# Changing a minibinder against a YEATS domain protein

The target is a YEATS domain-containing protein from a bilaterian animal. YEATS domains are known for reading acylated lysines on histones.

Target sequence: MTSPTKSIEVKLELGHRAVLRARPTAEGFTHDWTVFVRGPEGCNIQHFVDKVIFMLHESFPKPKRVLKEPPYQVSESGYAGFNMPVEVYFRTREDPKKVTFVYDLYLSVDGTPISNIRCEKLTFHNPPDDFCHKLLKAGGRSSARKSAKVAESGIGDVAATGSESCGDRTKGRQGSGDRAKGRQWKARKIDE

Starting 64-residue minibinder: MREEYIRILERKFRRTMPRPVKSVDFEEDGDYVIIYIYYDEGDYSDLRIPKQNFEELIERERRQ

Co-folded model of the target and the binder:
């Protein structure tokens, strides 16, 4: 069957930089920004990450941006912020095969450069042996947990392990990924 | 006025979005404006735009 031993924790950093342009583009874009997913210093997340998909607002051409190799980042110009789904796919054959974050891509109102990083902690419970090796090679830490919770491999649906452990590096707007205003009563998206 | 702004935004996004836009609405949130772009029933996307950028967007589109 399996020879499960432990839970393995890895960290991801999601962030963006945004700066006011000296001159707006011809289309009126006021800011340049870059959004990214990376590992902490000294960690190579490519060992366990298959690809990262940044879902830009539909107003961008080809809004689904797929990055199969580091650096996992997208640079664009714009005049508005938006909530960006960011999918991180794992190099595993077993579920969960991905995690989705909603990243708050925001622009400054006053020309102050934005540099924001949101730290996420992923915990994989009893991963398959080959995936366990990839996680450890990427700098993952094993923890001696009870092996009774085999059913929860990877990030749970609550993402509760992520936001608090790194803290905000930039004192500014909080990462507000799924906190879009005005959506409270709206029907869920139909796409599946 | 609000009705004029909505009409301008609807014209803009009906021209520029890759799928049909049913309606547009907006609200102020501090130093930002949130623009809501509604598609078929129950689906929408939004943009969070600095107020200064919103004013400039309206002025540019009014001239079109």
């Amino acid at each position: 069957m399996t020879s499960p031993t432990k839970s393995i924790e890895v960290k991801l950093e999601l962030g963006h930089r945004a700066v006011l342009r000296a001159r707006p583009t011809a289309e009126g874009f006021t800011h340049d920004w870059t959004v990214f997913v990376r590992g902490p210093e000294g960690c190579n997340i490519q060992h366990f990450v298959d690809k990262v998909i940044f879902m830009l607002h539909e107003s961008f051409p080809k809004p689904k941006r797929v990055l199969k190799e580091p650096p996992y980042q997208v640079s664009e110009s714009g005049y508005a912020g938006f909530n960006m789904p960011v999918e991180v796919y794992f190099r595993t054959r077993e579920d969960p095969k991905k995690v989705t974050f909603v990243y708050d891509l925001y622009l400054s109102v006053d020309g102050t450069p934005i540099s924001n990083i949101r730290c996420e902690k992923l915990t994989f419970h009893n991963p398959p042996d080959d995936f366990c090796h990839k996680l450890l090679k990427a700098g993952g830490r094993s923890s001696a947990r009870k092996s009774a919770k085999v059913a929860e491999s990877g990030i749970g649906d609550v993402a509760a392990t992520g936001s608090e452990s790194c803290g905000d590096r930039t004192k500014g707007r909080q990462g507000s990924g799924d906190r879009a205003k005005g959506r409270q009563w709206k029907a869920r998206k139909i796409d599946e | 006025m609000r009705e004029e702004y909505i009409r301008i935004l609807e014209r803009k996004f009906r021209r520029t979005m890759p799928r049909p836009v049913k309606s547009v609405d907006f609200e102020e949130d501090g130093d930002y404006v949130i623009i809501y772009i509604y598609y078929d029933e129950g689906d929408y996307s939004d943009l969070r735009i600095p107020k200064q950028n919103f004013e400039e967007l309206i002025e540019r589109e009014r001239r079109q």

The site on the target combines strand residues, such as Thr30 and Gly81, with loops that include His57 to Pro61, Tyr79 and Ala80, and Leu107 to Gly111.

All structures and effects here are computed rather than measured, from comparisons of predicted interfaces. Each step changes the binder and is judged against the template, the best design so far.

## Step 1: aspartate 46 to phenylalanine

Binder Asp46, on the third strand, only grazes target His57, Phe82 and Lys181. What does an aromatic ring do here?

Result: The change is expected to reduce affinity sharply, and the starting design remains the template. No reliable pose emerges, so poor room for the ring is only a guess.

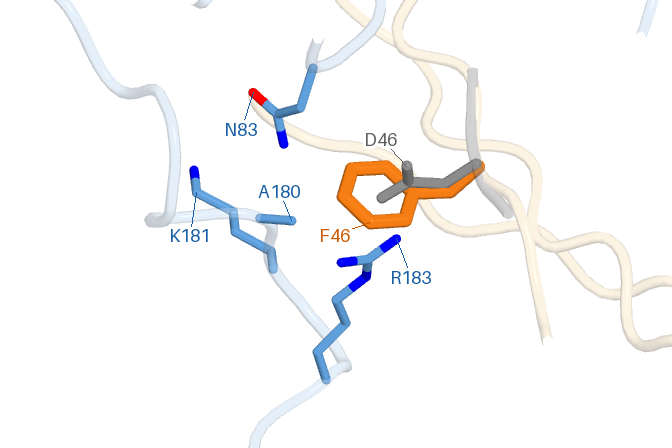
Aspartate 46 to phenylalanine on the template's pose, near target Asn83 and Lys181, with the old side chain gray, the new one orange and target residues blue. In every panel, a dashed line is a polar contact in that particular model; the text follows the consensus of the predictions, so the two can differ.

## Step 2: aspartate 43 to phenylalanine

Binder Asp43, earlier on that strand, makes no lasting contact with the target. How does phenylalanine fare there?

Result: A large reduction in affinity is expected, and the change is dropped. The model cannot place the binder with confidence, and the contacts offer no explanation.

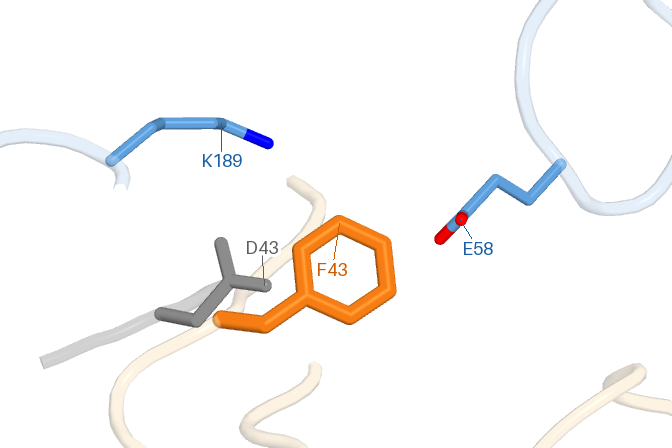
Aspartate 43 to phenylalanine on the template's pose, with target Glu58 and Lys189.

## Step 3: aspartate 46 to tyrosine

What about a ring with a hydroxyl where binder Asp46 brushes target His57, Phe82 and Lys181?

Result: Tyrosine is also expected to reduce affinity greatly, with no dependable pose, so Asp46 stays. The two steps together suggest that large aromatics suit this position poorly.

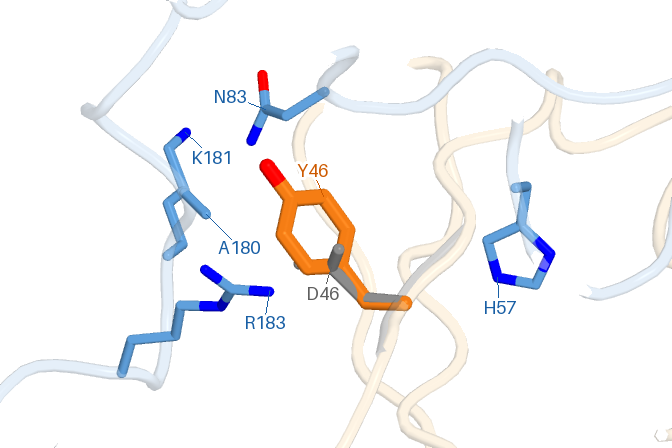
Aspartate 46 to tyrosine on the template's pose, with target His57, Asn83 and Lys181.

## Step 4: tyrosine 32 to arginine

Binder Tyr32, on the second strand, hydrogen bonds to the backbone of target Leu107 and rests against Val109. What happens with arginine?

Result: Expected affinity falls steeply, and the template keeps Tyr32. The pose is uncertain, but a flexible, charged chain may be unable to combine the ring's packing with a well-placed hydrogen bond.

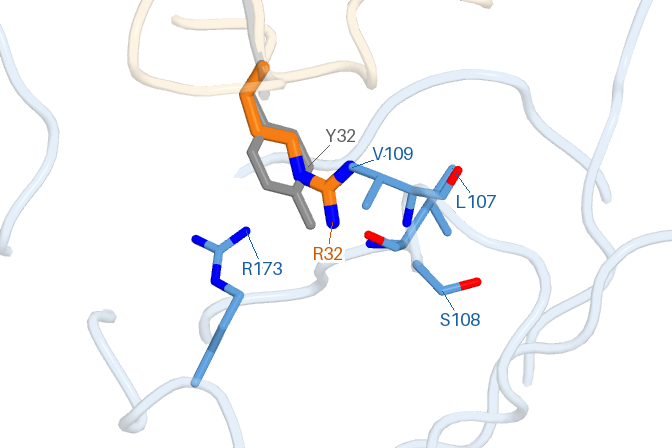
Tyrosine 32 to arginine on the template's pose, with target Leu107, Ser108 and Val109.

## Step 5: proline 50 to glutamine

Binder Pro50, on the third strand, sits against target Val109. What does a longer, polar side chain do?

Result: Glutamine is expected to reduce affinity substantially and is set aside. No trustworthy pose appears, perhaps because proline's compact shape or backbone restraint is needed.

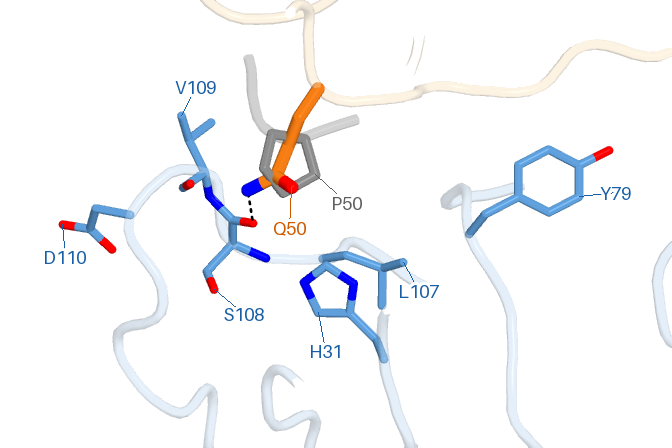
Proline 50 to glutamine, with target Tyr79, Leu107 and Val109.

## Step 6: aspartate 43 to leucine, asparagine 53 to aspartate, glutamate 56 to leucine

Binder Asp43 has no steady partner. On the second helix, Asn53 lies against target Thr30 and hydrogen bonds to it and to the Tyr79 backbone, while Glu56 skims Thr30. How does this combination fare?

Result: The trio is expected to reduce affinity severely, and none is kept. The pose is unreliable, and no single change can be blamed.

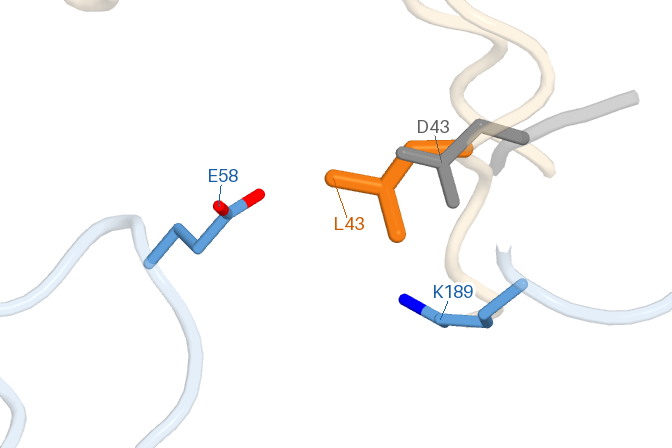
Aspartate 43 to leucine on the template's pose, with target Glu58 and Lys189.

## Step 7: proline 50 to methionine

What if the contact between binder Pro50 and target Val109 is handed to a flexible, nonpolar side chain?

Result: The prediction is a much reduced affinity with no settled pose, so Pro50 stays. Hydrophobic character alone apparently cannot replace proline.

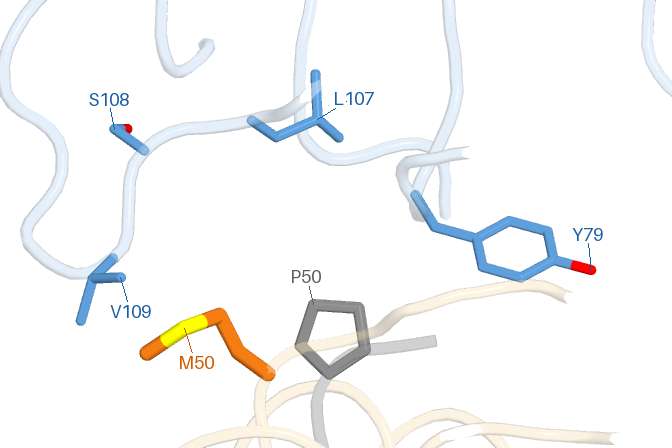
Proline 50 to methionine, with target Tyr79, Leu107 and Val109.

## Step 8: methionine 17 to arginine

Binder Met17, in a loop, leans on target Glu58 and Ser59. What does a positive charge do here?

Result: Arginine is expected to reduce affinity heavily and is discarded. There is no credible pose to inspect. Binder Arg19 already pairs with Glu58 in the template, so nonpolar packing may be more useful than another charge.

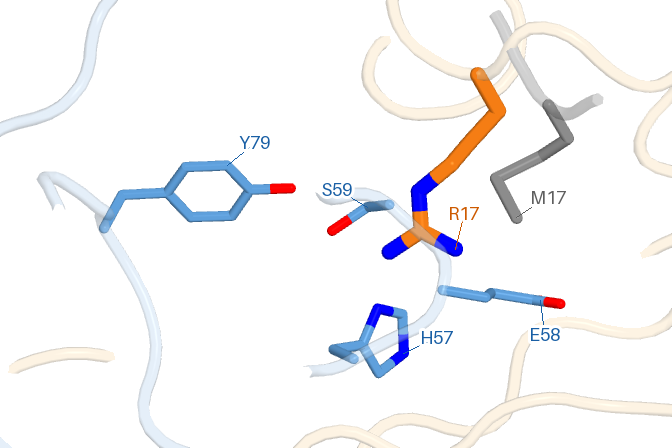
Methionine 17 to arginine, with target His57, Glu58, Ser59 and Tyr79.

## Step 9: arginine 48 to glutamine, glutamate 56 to lysine, leucine 57 to alanine

Binder Arg48 forms a backbone-to-backbone hydrogen bond with target Gly81, Glu56 brushes Thr30, and Leu57 lies against Tyr79. What follows from changing all three?

Result: A major reduction in affinity is expected, with no firm pose, and the template stands. Shortening Leu57 could remove useful packing, but the effects cannot be separated.

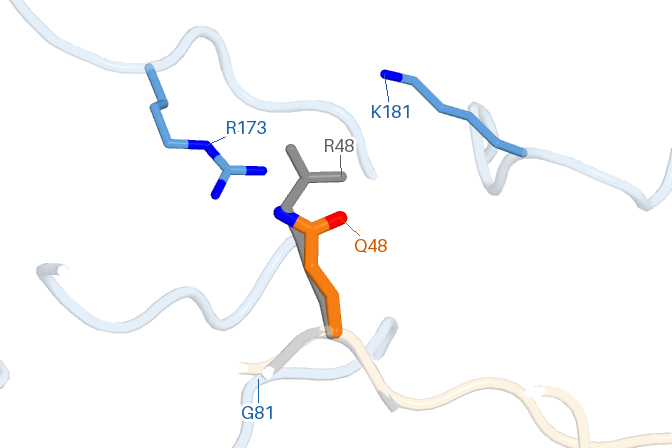
Arginine 48 to glutamine on the template's pose, with target Gly81, Arg173 and Lys181.

## Step 10: methionine 17 to leucine, aspartate 46 to proline, glutamine 52 to arginine

Binder Met17 contacts target Glu58 and Ser59, Asp46 grazes His57, Phe82 and Lys181, and Gln52, on the second helix, has no steady partner. How do these changes work together?

Result: They are expected to enhance affinity greatly, and all three enter the template. The pose shifts: Leu17 contacts target Ser59, Pro46 meets Trp185, and Arg52 still lacks a lasting contact. Binder Ser45 now packs against target His57, while Pro18 leaves Glu58. The binder may be better seated, though no one change can take the credit.

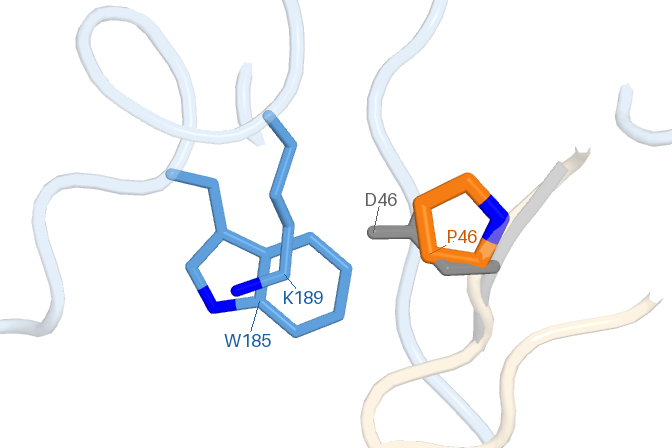
Aspartate 46 to proline, with the old binder laid onto the new pose, beside target Trp185 and Lys189.

## Step 11: proline 50 to tryptophan

Binder Pro50 still rests on target Val109. How does the largest side chain fare there?

Result: Tryptophan is expected to reduce affinity drastically and is not kept. It reaches Val109, but the pose moves. Despite gains that include a salt bridge from binder Arg48 to target Asp104, binder Asp31 leaves Val109, Ile49 leaves Ala80, and Asn53 loses its hydrogen bond to Thr30. All three replacements fit a need for proline's small, rigid ring.

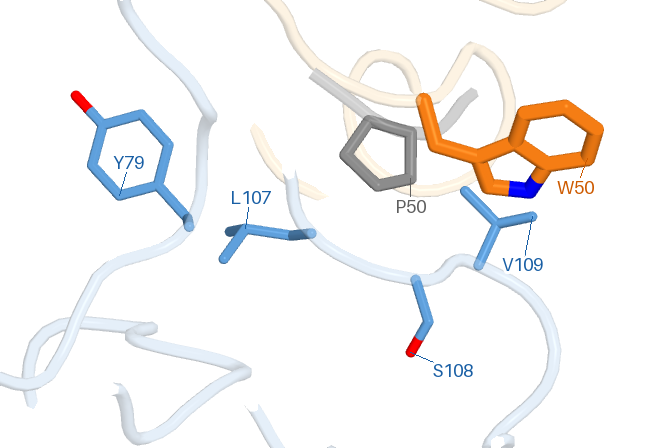
Proline 50 to tryptophan, with target Tyr79, Leu107 and Val109.

## Step 12: lysine 12 to methionine

Binder Lys12, on the first helix, just reaches target Tyr79. What does an uncharged chain of similar length do?

Result: Reduced affinity is expected, so Lys12 stays. Methionine touches Tyr79 just as lightly, the pose shifts, and binder Leu17 gains contact with target Glu58. These contacts do not explain the loss.

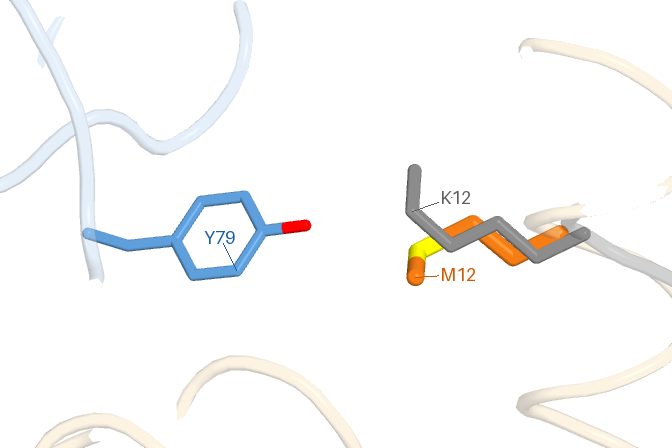
Lysine 12 to methionine, with target Tyr79.

## Step 13: arginine 48 to lysine

Binder Arg48 bonds to target Gly81 through the backbone and lies against Trp185. What does a different positive side chain do?

Result: Affinity is expected to stay about level, and the template retains arginine. Lysine preserves these contacts, which makes sense because a backbone bond needs no particular side-chain tip.

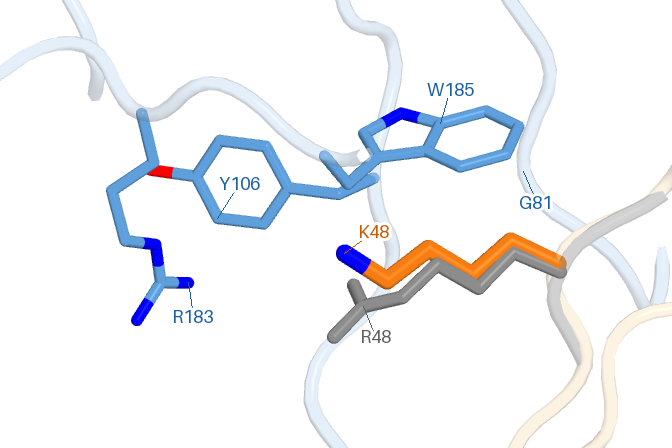
Arginine 48 to lysine, with target Gly81, Tyr106 and Trp185.

## Step 14: asparagine 53 to leucine

Binder Asn53 touches target Thr30 and hydrogen bonds to it and to the Tyr79 backbone. What happens with a nonpolar residue of similar size?

Result: This change is expected to enhance affinity, and Leu53 joins the template. It gives up the hydrogen bonds but still packs against Thr30. Binder Lys12 and Leu47 settle onto target Tyr79 and Arg48 pairs with Asp104, while Ile49 loses Ala80. Better packing around Tyr79 plausibly outweighs the lost bonds.

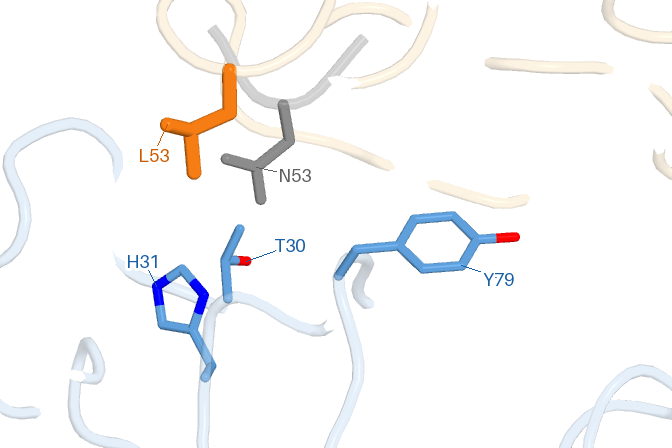
Asparagine 53 to leucine, with target Thr30, His31 and Tyr79.

## Step 15: tyrosine 32 to tryptophan

Binder Tyr32 bonds to the backbone of target Leu107 and contacts Val109. How does a larger aromatic compare?

Result: Tryptophan is expected to reduce affinity, so tyrosine stays. Trp32 lies against Leu107 and Val109 without the hydrogen bond, and binder Pro50 loses a contact with Leu107. Alongside the arginine result, this suggests that tyrosine's ring and hydroxyl matter together.

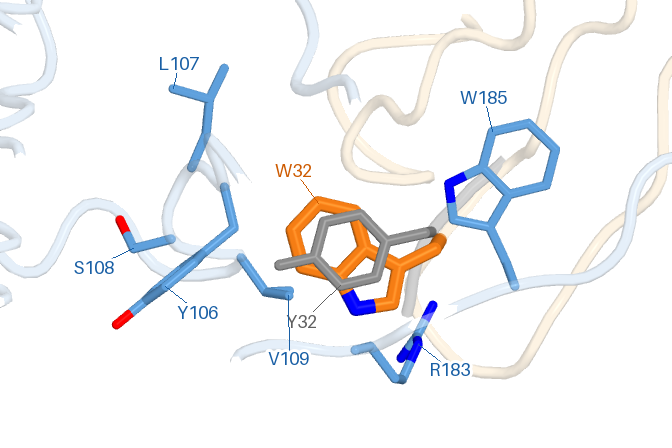
Tyrosine 32 to tryptophan, with target Tyr106, Leu107 and Val109.

## Step 16: leucine 17 to phenylalanine

Binder Leu17 rests against target Ser59. What does an aromatic ring do in this loop?

Result: Enhanced affinity is expected, and Phe17 is carried forward. It contacts target His57 as well as Ser59. Binder Pro18 gains Ser59 and Phe60, and the Pro46 backbone hydrogen bonds to His57. Binder Tyr39 loses its hydrogen bond to Glu58, and Leu53 leaves Thr30. The broad, nonpolar ring probably fits this target loop more fully.

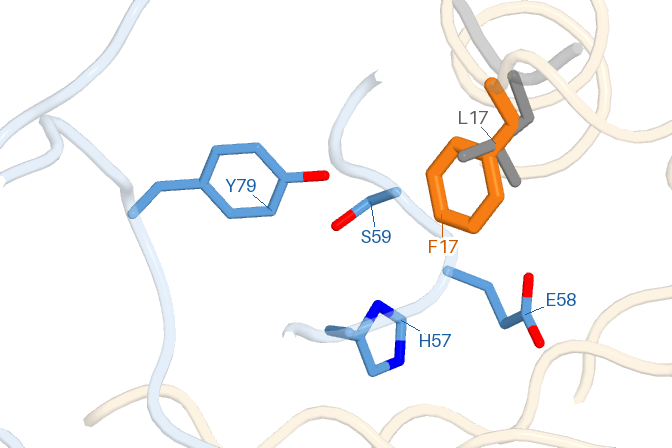
Leucine 17 to phenylalanine, with the old binder laid onto the new pose, beside target His57, Glu58, Ser59 and Tyr79.

## Step 17: phenylalanine 17 to methionine, serine 45 to asparagine, proline 46 to aspartate

Binder Phe17 contacts target His57 and Ser59. Ser45 touches and hydrogen bonds to His57, which also bonds to the Pro46 backbone. What happens when all three change?

Result: The set is expected to reduce affinity and is not adopted. Asn45 keeps serine's contacts, but Met17 trades His57 for Glu58 and Asp46 merely grazes His57 and Phe82. Binder Pro18 moves from target Ser59 and Phe60 to Glu58, while Tyr39 regains its bond to Glu58 and Leu53 returns to Thr30. A looser hold on His57 may be responsible, though no change is isolated.

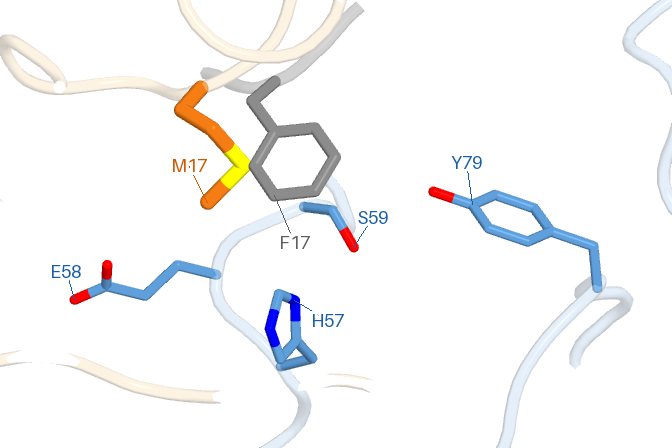
Phenylalanine 17 to methionine, with target His57, Glu58, Ser59 and Tyr79.

## The final design

The best design comes from step 16 and carries Phe17, Pro46, Arg52 and Leu53. Its interface is predicted with confidence, and its expected affinity is far above that of the starting design.

Final sequence: MREEYIRILERKFRRTFPRPVKSVDFEEDGDYVIIYIYYDEGDYSPLRIPKRLFEELIERERRQ

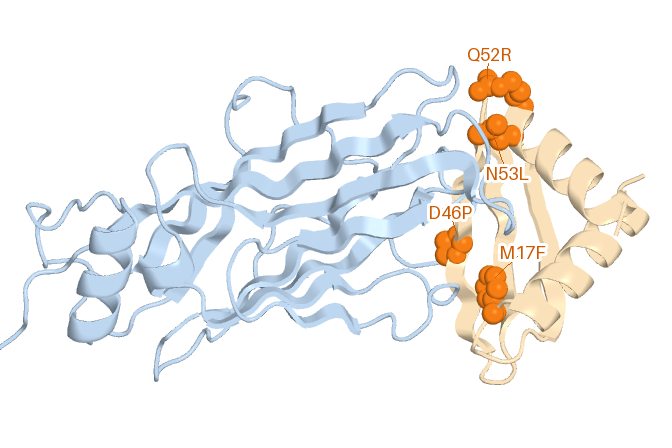
The final complex, with the target pale blue, the binder pale orange and side chains that differ from the start as orange spheres.

## What this target wants from a binder

Along the target loop from His57 to Phe60, the predictions favor a nonpolar residue at binder position 17, with phenylalanine the best tried. Binder Pro18 packs beside it, Arg19 forms a salt bridge to target Glu58, and Ser45 and the Pro46 backbone hydrogen bond to His57.

In the middle, binder position 48 bonds to target Gly81 through its backbone and accepts arginine or lysine. Binder Lys12, Leu47 and Ile49 gather around target Tyr79. Leucine is preferred to asparagine at binder position 53, though it ends without a steady target contact.

At target Leu107 and Val109, the predictions favor binder Tyr32 for its ring and hydrogen bond, and Pro50 for its compact shape. Binder Arg52 bonds to the Val109 backbone in the final model, but neither it nor Pro46 is tested alone.

In the binder, the predictions argue against large aromatics at 46, phenylalanine at 43, arginine at 17, methionine at 12, and every replacement tried for Tyr32 or Pro50.